The target was a BrnT family toxin from Alphaproteobacteria.

Target sequence: MDDRWTWDPIKAERNLAKHRVSFELAALVFQDPMQLTFDDPERSEMRFRTLGSVGGAVLVVAHTCPTETEPGRIISARRATPRERRMYHEKP

Starting minibinder sequence: MTIEVDGRRVRRVEARLTLRRDGREARVIMRAWVVREDGRWRLENSPLQEHDEVVEVRVLRELA

Here is the predicted structure of the unmutated complex.
């Protein structure tokens, strides 16, 4: 279920150039059982940001979520700021 | 995976959430921390609830 991710290849290229994070790497965030997900209220489409660890780095991935009928979409990805890393490590 | 937080058992799960935003509902599948409270599953300390109404939490499986 959480293995079904898609993305716009043009956005992936732009994201890699800007943030040096590939969407292939970003997708691995969703395999992190300690991932932390926030909603993004700016749009009527249900969009989210997920913090997760990949290769010892904490990434922040903006995305939609998989549903019963559609895969999730990766929209952007970057390395977490120090504050975001603290949020990731301060689990419930 | 189950941990204790302030005397409550908090479980790591894969869940189907029914979310409502601006009068629209969506069902999404997410990994979440949940607690059993009053016969229902509730999200534990999730920022997701600040802007979306969480209408239902259905636990699909507990994660290691």
């Amino acid at each position: 279920m959480d293995d079904r991710w898609t993305w716009d290849p043009i956005k992936a290229e732009r994201n890699l150039a800007k943030h040096r994070v590939s969407f292939e790497l970003a997708a691995l965030v969703f395999q992190d059982p300690m991932q932390l997900t926030f909603d993004d209220p700016e749009r009527s489409e249900m969009r989210f940001r997920t913090l997760g660890s990949v290769g010892g780095a904490v990434l922040v991935v903006a995305h939609t979520c998989p549903t019963e009928t559609e895969p999730g979409r990766i929209i952007s990805a970057r390395r977490a700021t120090p504050r975001e890393r603290r949020m990731y490590h301060e689990k419930p | 995976m189950t941990i204790e937080v302030d005397g409550r058992r908090v479980r790591r799960v894969e869940a189907r959430l029914t979310l409502r935003r601006d009068g629209r509902e969506a069902r999404v599948i997410m990994r979440a921390w949940v607690v059993r409270e009053d016969g229902r599953w509730r999200l534990e300390n999730s920022p997701l609830q600040e802007h979306d109404e969480v209408v239902e939490v259905r636990v699909l499986r507990e994660l290691a």

All structures and outcomes here were computed predictions, not laboratory measurements.

## Round 1: Glu44

The first substitution was glutamate 44 to aspartate, in a binder loop. The starting design could not be placed reliably on the target, so Glu44 had no contacts to inspect. As a result of the substitution, a great deal of predicted affinity was gained, and the variant became the parent sequence, the base for subsequent changes.

Asp44 made no stable contact with the target, so contacts did not explain the gain. Keeping the charge on a shorter side chain may have altered the loop's preferred shape.

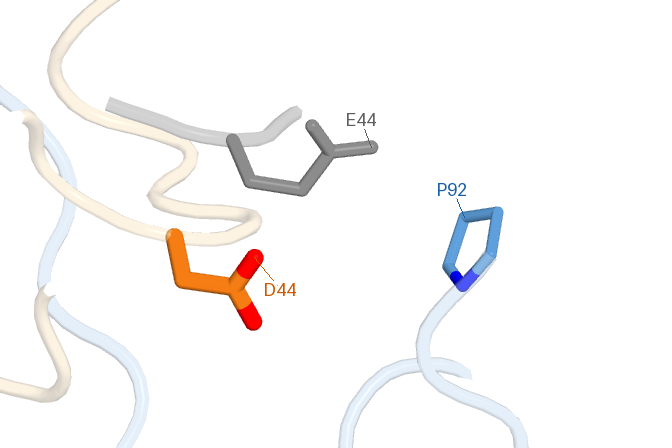
Glutamate 44 (gray) to aspartate (orange), with the target's Pro92 in blue. Throughout, dashed lines are the polar contacts of just the one model drawn; some don't hold up in repeat predictions, and the text doesn't count them.

## Round 2: Arg12 and Asp52

This round changed arginine 12 to phenylalanine in the binder's second strand and aspartate 52 to leucine in a loop. Arg12 had rested against the target's Pro33, and Asp52 had sat near the target's similarly charged Asp39. With the pair in place, modelled binding rose, and both were carried forward.

Phe12 lay against the same proline, and Leu52 against the target's Asp39. Elsewhere, binder Met1 reached target Pro33, while binder Arg21 traded a hydrogen bond to the backbone of target Arg47 for a salt bridge with Asp39. Aromatic rings stack well on proline, and removing one of two neighboring negative charges relieves repulsion, so either substitution could have helped.

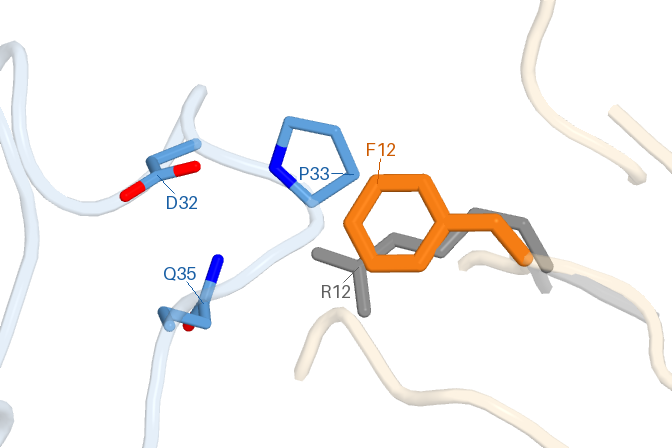
Arginine 12 to phenylalanine, with the target's Asp32, Pro33 and Gln35.

## Round 3: Trp33, Pro47 and Leu52

Three binder substitutions came together: tryptophan 33 to phenylalanine in the third strand, proline 47 to isoleucine in the helix, and leucine 52 to lysine. Trp33 had hydrogen-bonded to the backbone of target Pro33, Pro47 had leaned on target Leu36 and Phe38, and Leu52 on target Asp39. What the trio did was sharply reduce predicted binding, and it was discarded.

No reliable binding arrangement emerged. Phenylalanine lacks tryptophan's hydrogen bond donor, and isoleucine lacks proline's backbone constraint, but neither could be singled out. Placing a positive lysine near the target's Asp39 did not rescue the combination.

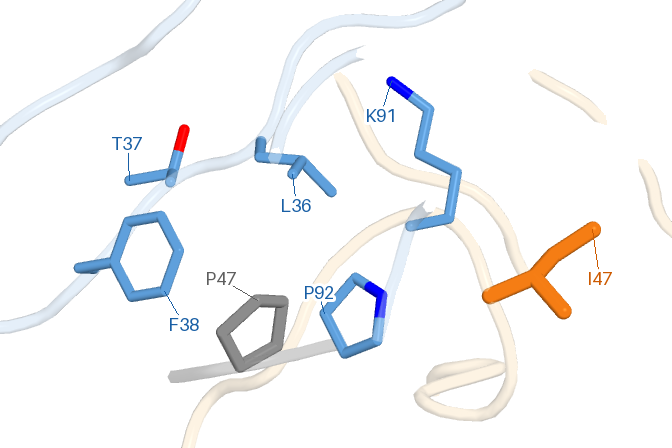
Proline 47 to isoleucine, overlaid on the parent's pose, with target residues including Leu36, Thr37 and Phe38.

## Round 4: Arg24

The substitution was arginine 24 to alanine in the binder's third strand, where the arginine had only grazed the target's Ser44, Glu45 and Met46. Predicted affinity was essentially neither gained nor lost as a result, and the parent sequence stayed.

Ala24 just brushed target Met46, and binder Arg16 gained contact with target Glu68. The long side chain at position 24 apparently contributed little at this stage.

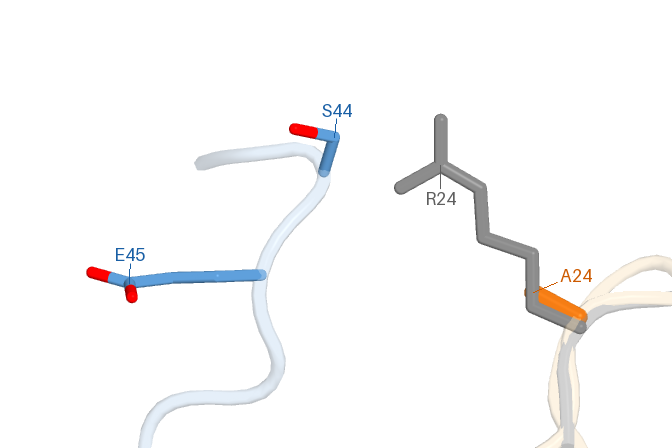
Arginine 24 to alanine, with the target's Ser44 and Glu45.

## Round 5: Glu14, Arg27 and Arg31

The binder's second strand received glutamate 14 to leucine, and its third received arginine 27 to leucine and arginine 31 to lysine. Glu14 had formed a salt bridge with target Arg4. Arg27 had skimmed target Thr67, and Arg31 target Phe30, Gln31 and Gln35. When these were tried, computed binding dropped, and none was kept.

Leu14 and Leu27 made only glancing contact with target Asp3 and Thr67, respectively, while Lys31 hydrogen-bonded to the backbone of target Phe30. Losing the salt bridge plausibly outweighed that new bond, though no substitution was tested alone.

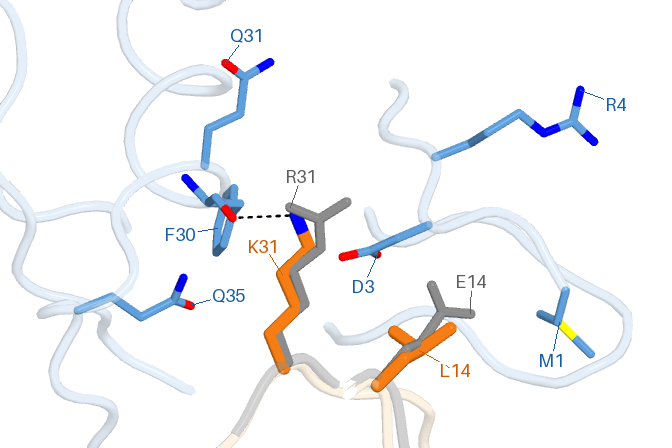
Arginine 31 to lysine and glutamate 14 to leucine, with target residues including Asp3, Arg4 and Phe30.

## Round 6: Thr2, Arg31 and Pro47

This round combined threonine 2 to serine, in the binder's first strand, with arginine 31 to proline and proline 47 to threonine. Thr2 had no persistent target contact, Arg31 had only its light ones, and Pro47 had rested on target Leu36 and Phe38. What the combination did was boost predicted binding, and it became the parent sequence.

Thr47 hydrogen-bonded to the backbone of target Thr37 and nestled against target Phe38 and Pro92. Ser2 still had no lasting contact, and Pro31 grazed target Phe30 and Gln35. Binder Met30 shifted from target Thr37 to Cys65, and binder Arg16 met target Glu68. Threonine offers both a hydroxyl for bonding and a methyl for packing, making it a plausible but unproven source of the gain.

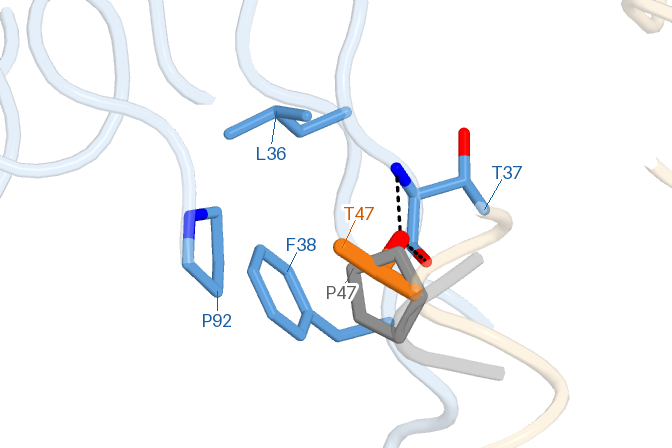
Proline 47 to threonine, with the target's Leu36, Thr37, Phe38 and Pro92.

## Round 7: Arg21 and Leu48

Next came arginine 21 to tyrosine in the binder's second strand and leucine 48 to serine in its helix. Arg21 had formed the salt bridge with target Asp39, and Leu48 had pressed against target Thr37, Phe38 and Phe48. As a result of the pair, much predicted affinity was lost, and the parent sequence stood.

Tyr21 lay on target Met46. Ser48 touched target Phe38 and made a backbone-to-backbone hydrogen bond with target Thr37. Binder Ser46 and His51 also gained backbone bonds, but binder Thr47 lost its contacts. The new bonds apparently could not replace a charge pair and nonpolar packing.

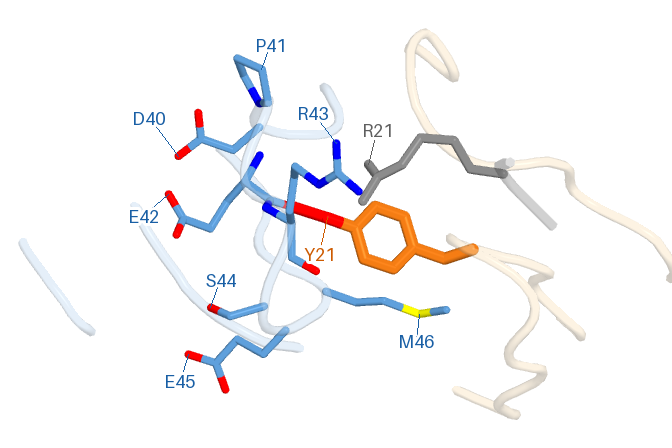
Arginine 21 to tyrosine, with the target's stretch from Asp40 to Met46.

## Round 8: Glu14, Ile29 and Leu48

The binder substitutions were glutamate 14 to aspartate, isoleucine 29 to valine and leucine 48 to asparagine. Ile29, in the third strand, had paired its backbone with target Pro66 and lain along Pro66, Thr67 and Glu68. Glu14 had engaged target Arg4, and Leu48 the target's Thr37, Phe38 and Phe48. On trying all three, the model predicted a steep drop in binding, and they were set aside.

The binder could no longer be positioned with confidence. Shorter side chains at 14 and 29 might have fallen short of their partners, and polar asparagine probably suited the aromatic patch poorly.

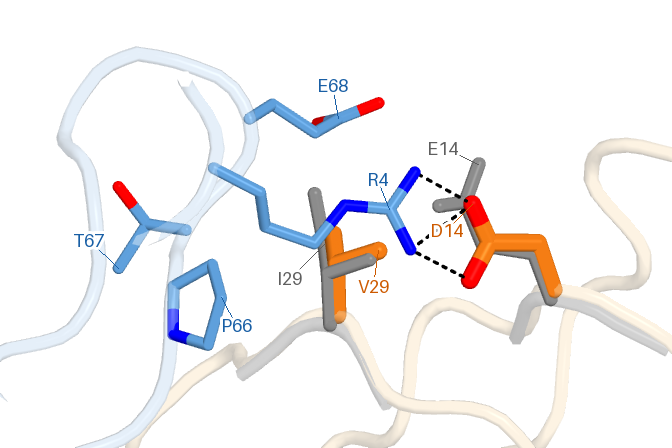
Isoleucine 29 to valine and glutamate 14 to aspartate, with the target's Arg4, Pro66, Thr67 and Glu68.

## Round 9: Ile29

A single substitution, isoleucine 29 to histidine, replaced the binder residue lying along target Pro66, Thr67 and Glu68. Its effect was to reduce predicted binding greatly, so isoleucine stayed.

His29 kept the backbone bond and touched the same target residues, but binder Arg16 lost its packing and salt bridge with target Glu68. The flat, more polar ring may have fitted less well and disturbed that neighbor. An unchanged set of partners at the substituted position did not guarantee an unchanged interface.

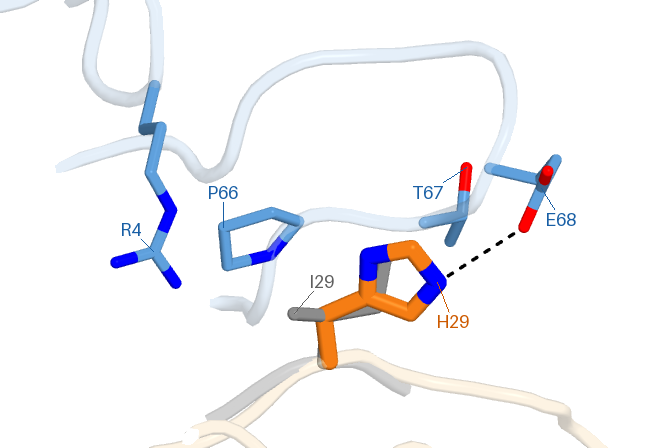
Isoleucine 29 to histidine, with the target's Arg4, Pro66, Thr67 and Glu68.

## Round 10: Arg24, Ile29 and Trp33

The binder's third strand received arginine 24 to glutamine, isoleucine 29 to tryptophan and tryptophan 33 to valine. In this parent sequence, Arg24 had hydrogen-bonded to the backbone of target Arg43, Ile29 had lined target Pro66 through Glu68, and Trp33 had both bonded to and rested on target Pro33. As a result of these changes, a large amount of modelled affinity was lost, and none was retained.

Gln24 merely brushed target Met46, and Val33 touched target Pro33 without a hydrogen bond. Trp29 kept the old contacts and added target Arg4. Although binder Phe12 and Pro31 gained contacts, binder Arg16 again lost target Glu68, and binder Leu48 lost target Thr37. Crowding by a ring at 29 would fit round 9, but the missing hydrogen bonds could also have mattered.

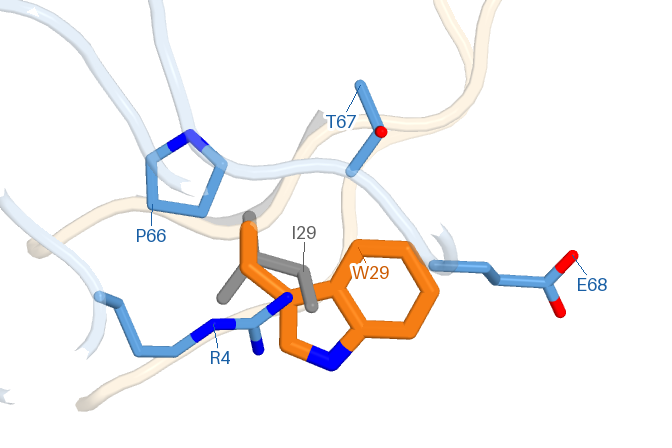
Isoleucine 29 to tryptophan, with the target's Arg4, Pro66, Thr67 and Glu68.

## Round 11: Ser46

Serine 46 to asparagine changed a binder loop residue with no consistent target contact. When it was tried, predicted binding held about steady, and the parent sequence was retained.

Asn46 also found no lasting partner, although binder Arg21 gained packing against target Asp39. Exchanging small polar residues probably mattered little where neither engaged the target.

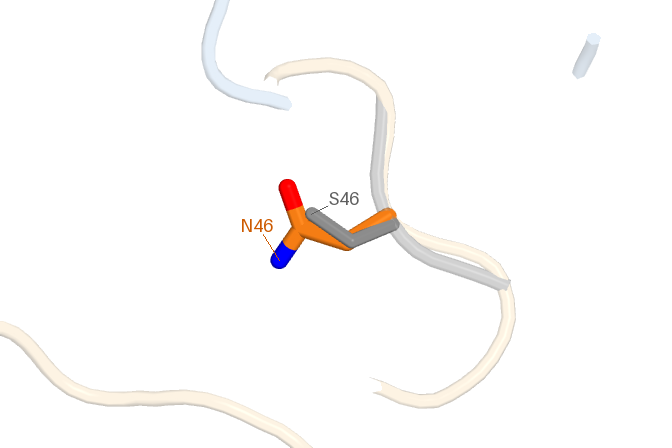
Serine 46 to asparagine, with no target residue near enough to draw.

## Round 12: Leu19, Ala26 and Arg61

This round made leucine 19 to tyrosine, alanine 26 to glycine and arginine 61 to lysine, in the binder's second, third and fifth strands. Leu19 had contacted target Met46 and Phe48, Ala26 had shared Met46, and Arg61 had sat near the target's likewise positive Arg4. What these did was cut predicted binding severely, and they were dropped.

No dependable complex was predicted. Tyrosine may have been too bulky for the nonpolar patch, while glycine removed a methyl group and could have loosened the strand. Lysine retained the positive charge, so it probably relieved no repulsion.

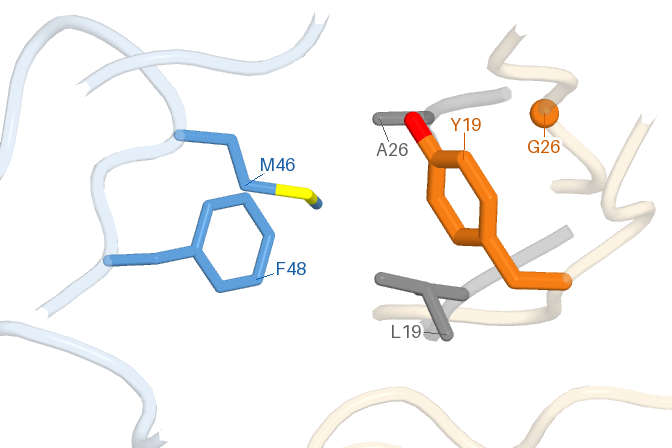
Leucine 19 to tyrosine and alanine 26 to glycine, with the target's Met46 and Phe48.

## Round 13: Ser46 and Leu48

Serine 46 to asparagine returned alongside leucine 48 to glutamine. Binder Ser46 had lacked a stable partner, whereas Leu48 had covered target Thr37, Phe38 and Phe48. The result was a large loss of predicted affinity, leaving the parent sequence in place.

Asn46 hydrogen-bonded to the target backbone at Gln35 and Thr37. Gln48 paired its backbone with target Thr37 and Asp39 and touched Phe38. However, binder Arg21 exchanged its salt bridge for bonds to the target backbone, and binder Thr47 lost target Thr37 and Phe38. Since Asn46 alone had been neutral, glutamine was the likelier cause.

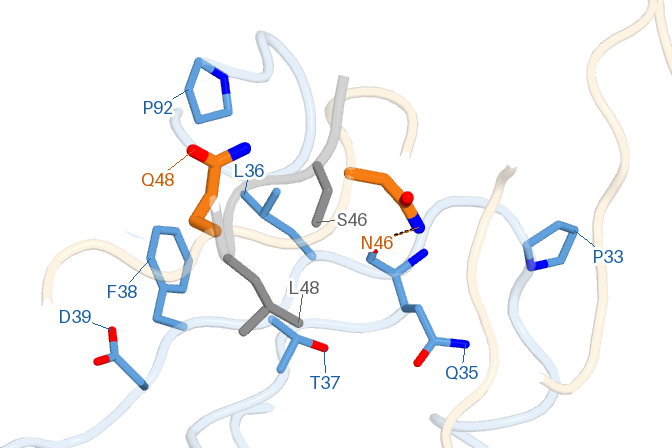
Leucine 48 to glutamine and serine 46 to asparagine, with target residues including Gln35, Thr37, Phe38 and Asp39.

## Round 14: Phe12, His51 and Leu52

The binder substitutions were phenylalanine 12 to methionine, histidine 51 to methionine in the helix, and leucine 52 to alanine. Phe12 had lain on target Pro33, and Leu52 on target Asp39, which His51 had only grazed. With these in place, modelled binding fell steeply, and the variant was discarded.

Its placement was too uncertain to reveal contacts. Both residues introduced in round 2 had been replaced, so lost packing was a reasonable guess, though Met51 could not be excluded.

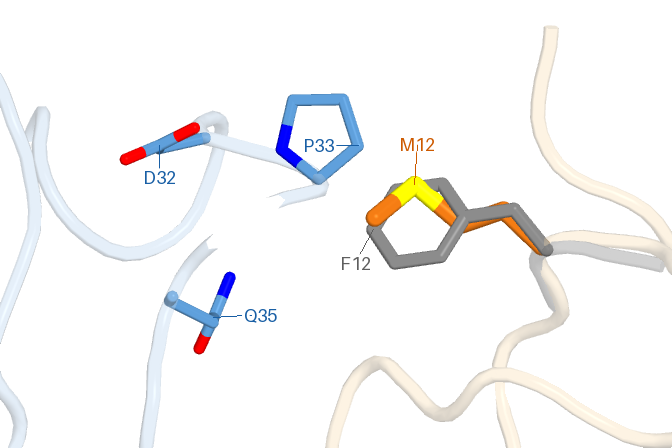
Phenylalanine 12 to methionine, overlaid on the parent's pose, with the target's Asp32, Pro33 and Gln35.

## Round 15: Leu48

Leucine 48 to glutamine now came alone, at the binder position facing target Thr37, Phe38 and Phe48. What it did was reduce predicted binding by a wide margin, and leucine remained.

Gln48 only skimmed target Thr37 and Pro92, and binder Thr47 lost its bond to target Thr37 and its contact with Phe38. This isolated the substitution's cost. Leucine's nonpolar side chain probably anchored the helix on the two target phenylalanines, holding its neighbor in position as well.

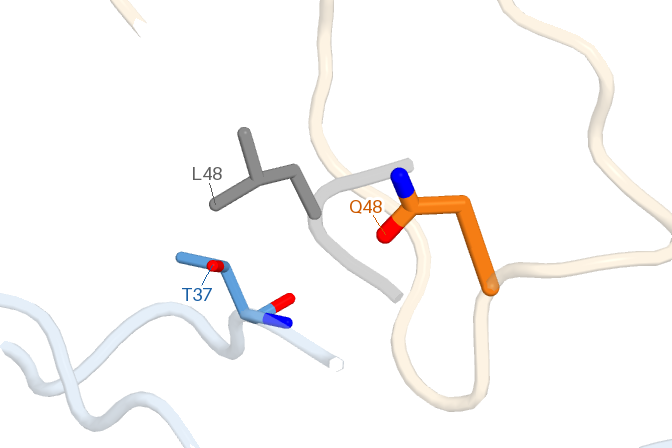
Leucine 48 to glutamine, with the parent binder overlaid on the variant's pose beside the target's Thr37.

## Round 16: Ala64

Alanine 64 to arginine altered the binder's C-terminal residue, which had made no stable target contact. As a result, predicted affinity was neither appreciably gained nor lost, and the substitution was not adopted.

Arg64 likewise found no regular partner, presumably leaving its added charge in solvent.

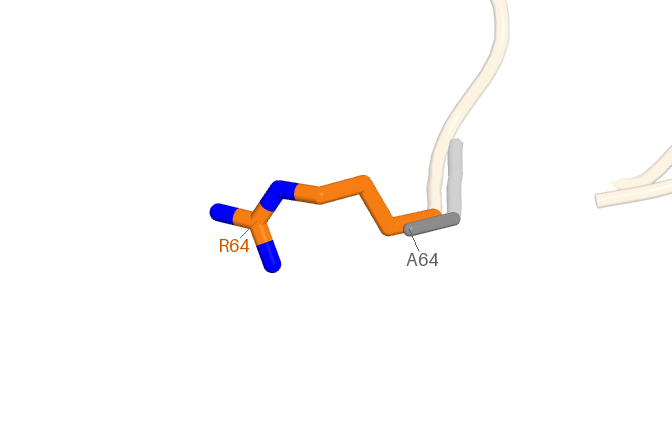
Alanine 64 to arginine, with no target residue near enough to draw.

## Round 17: Thr47 and Leu48

Threonine 47 to proline accompanied leucine 48 to glutamine in the binder's helix. Thr47 had bonded to target Thr37 and touched Phe38 and Pro92, while Leu48 had rested on target Thr37, Phe38 and Phe48. When the pair was tried, computed binding dropped sharply, and neither was kept.

Pro47 lay against target Thr37. Gln48 touched target Phe38 and made backbone bonds with Thr37 and Asp39. Binder Leu52 reached target Met46, but binder Arg21 lost its salt bridge. Glutamine alone could have accounted for the decline, leaving proline's share unknown.

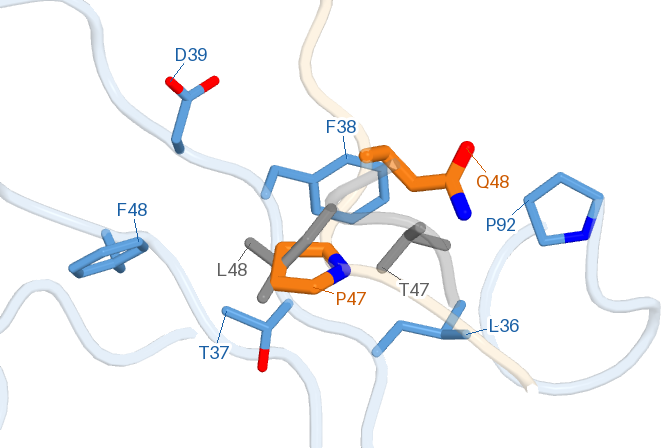
Leucine 48 to glutamine and threonine 47 to proline, with target residues including Thr37, Phe38, Asp39 and Phe48.

## What the predictions favored

The best design came from round 6 and was predicted to bind far better than the start, with a confidently modelled interface. It carried Asp44 from round 1, Phe12 and Leu52 from round 2, and Ser2, Pro31 and Thr47 from round 6.

Final sequence: MSIEVDGRRVRFVEARLTLRRDGREARVIMPAWVVREDGRWRLDNSTLQEHLEVVEVRVLRELA

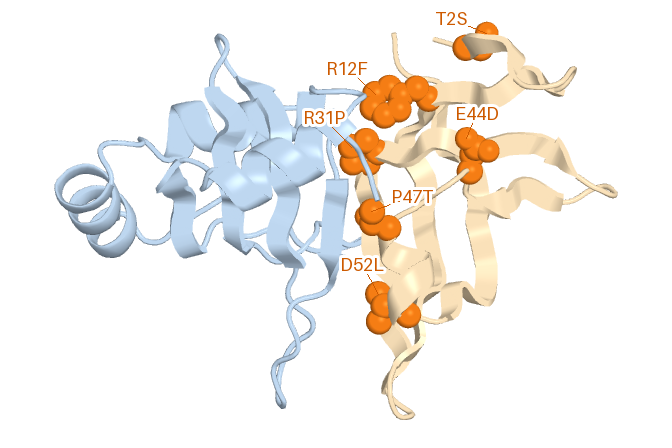
The final complex, with the target pale blue, the binder pale orange and side chains differing from the start as orange spheres.

The predictions most clearly favored two branched, nonpolar binder residues: Leu48 against target Thr37, Phe38 and Phe48, and Ile29 along target Pro66 through Glu68. They also strongly preferred aspartate to glutamate at binder position 44, for reasons the contacts did not reveal.

Support for other positions came from combined substitutions and was less certain. It pointed to aromatic binder residues at 12 and 33 around target Pro33, leucine at 19 and alanine at 26 against target Met46, threonine at 47 bonding to the target backbone, and leucine at 52 beside target Asp39. Around this packing, the favored design paired binder Glu14, Arg16 and Arg21 with the oppositely charged target Arg4, Glu68 and Asp39, respectively. Binder positions 24, 46 and 64 each tolerated the lone substitution tried there.

The predictions disfavored polar side chains at binder position 48, rings at 29 and, more tentatively, a negative charge at 52. Extra backbone hydrogen bonds never made up for losing the leucine on the target's aromatic patch.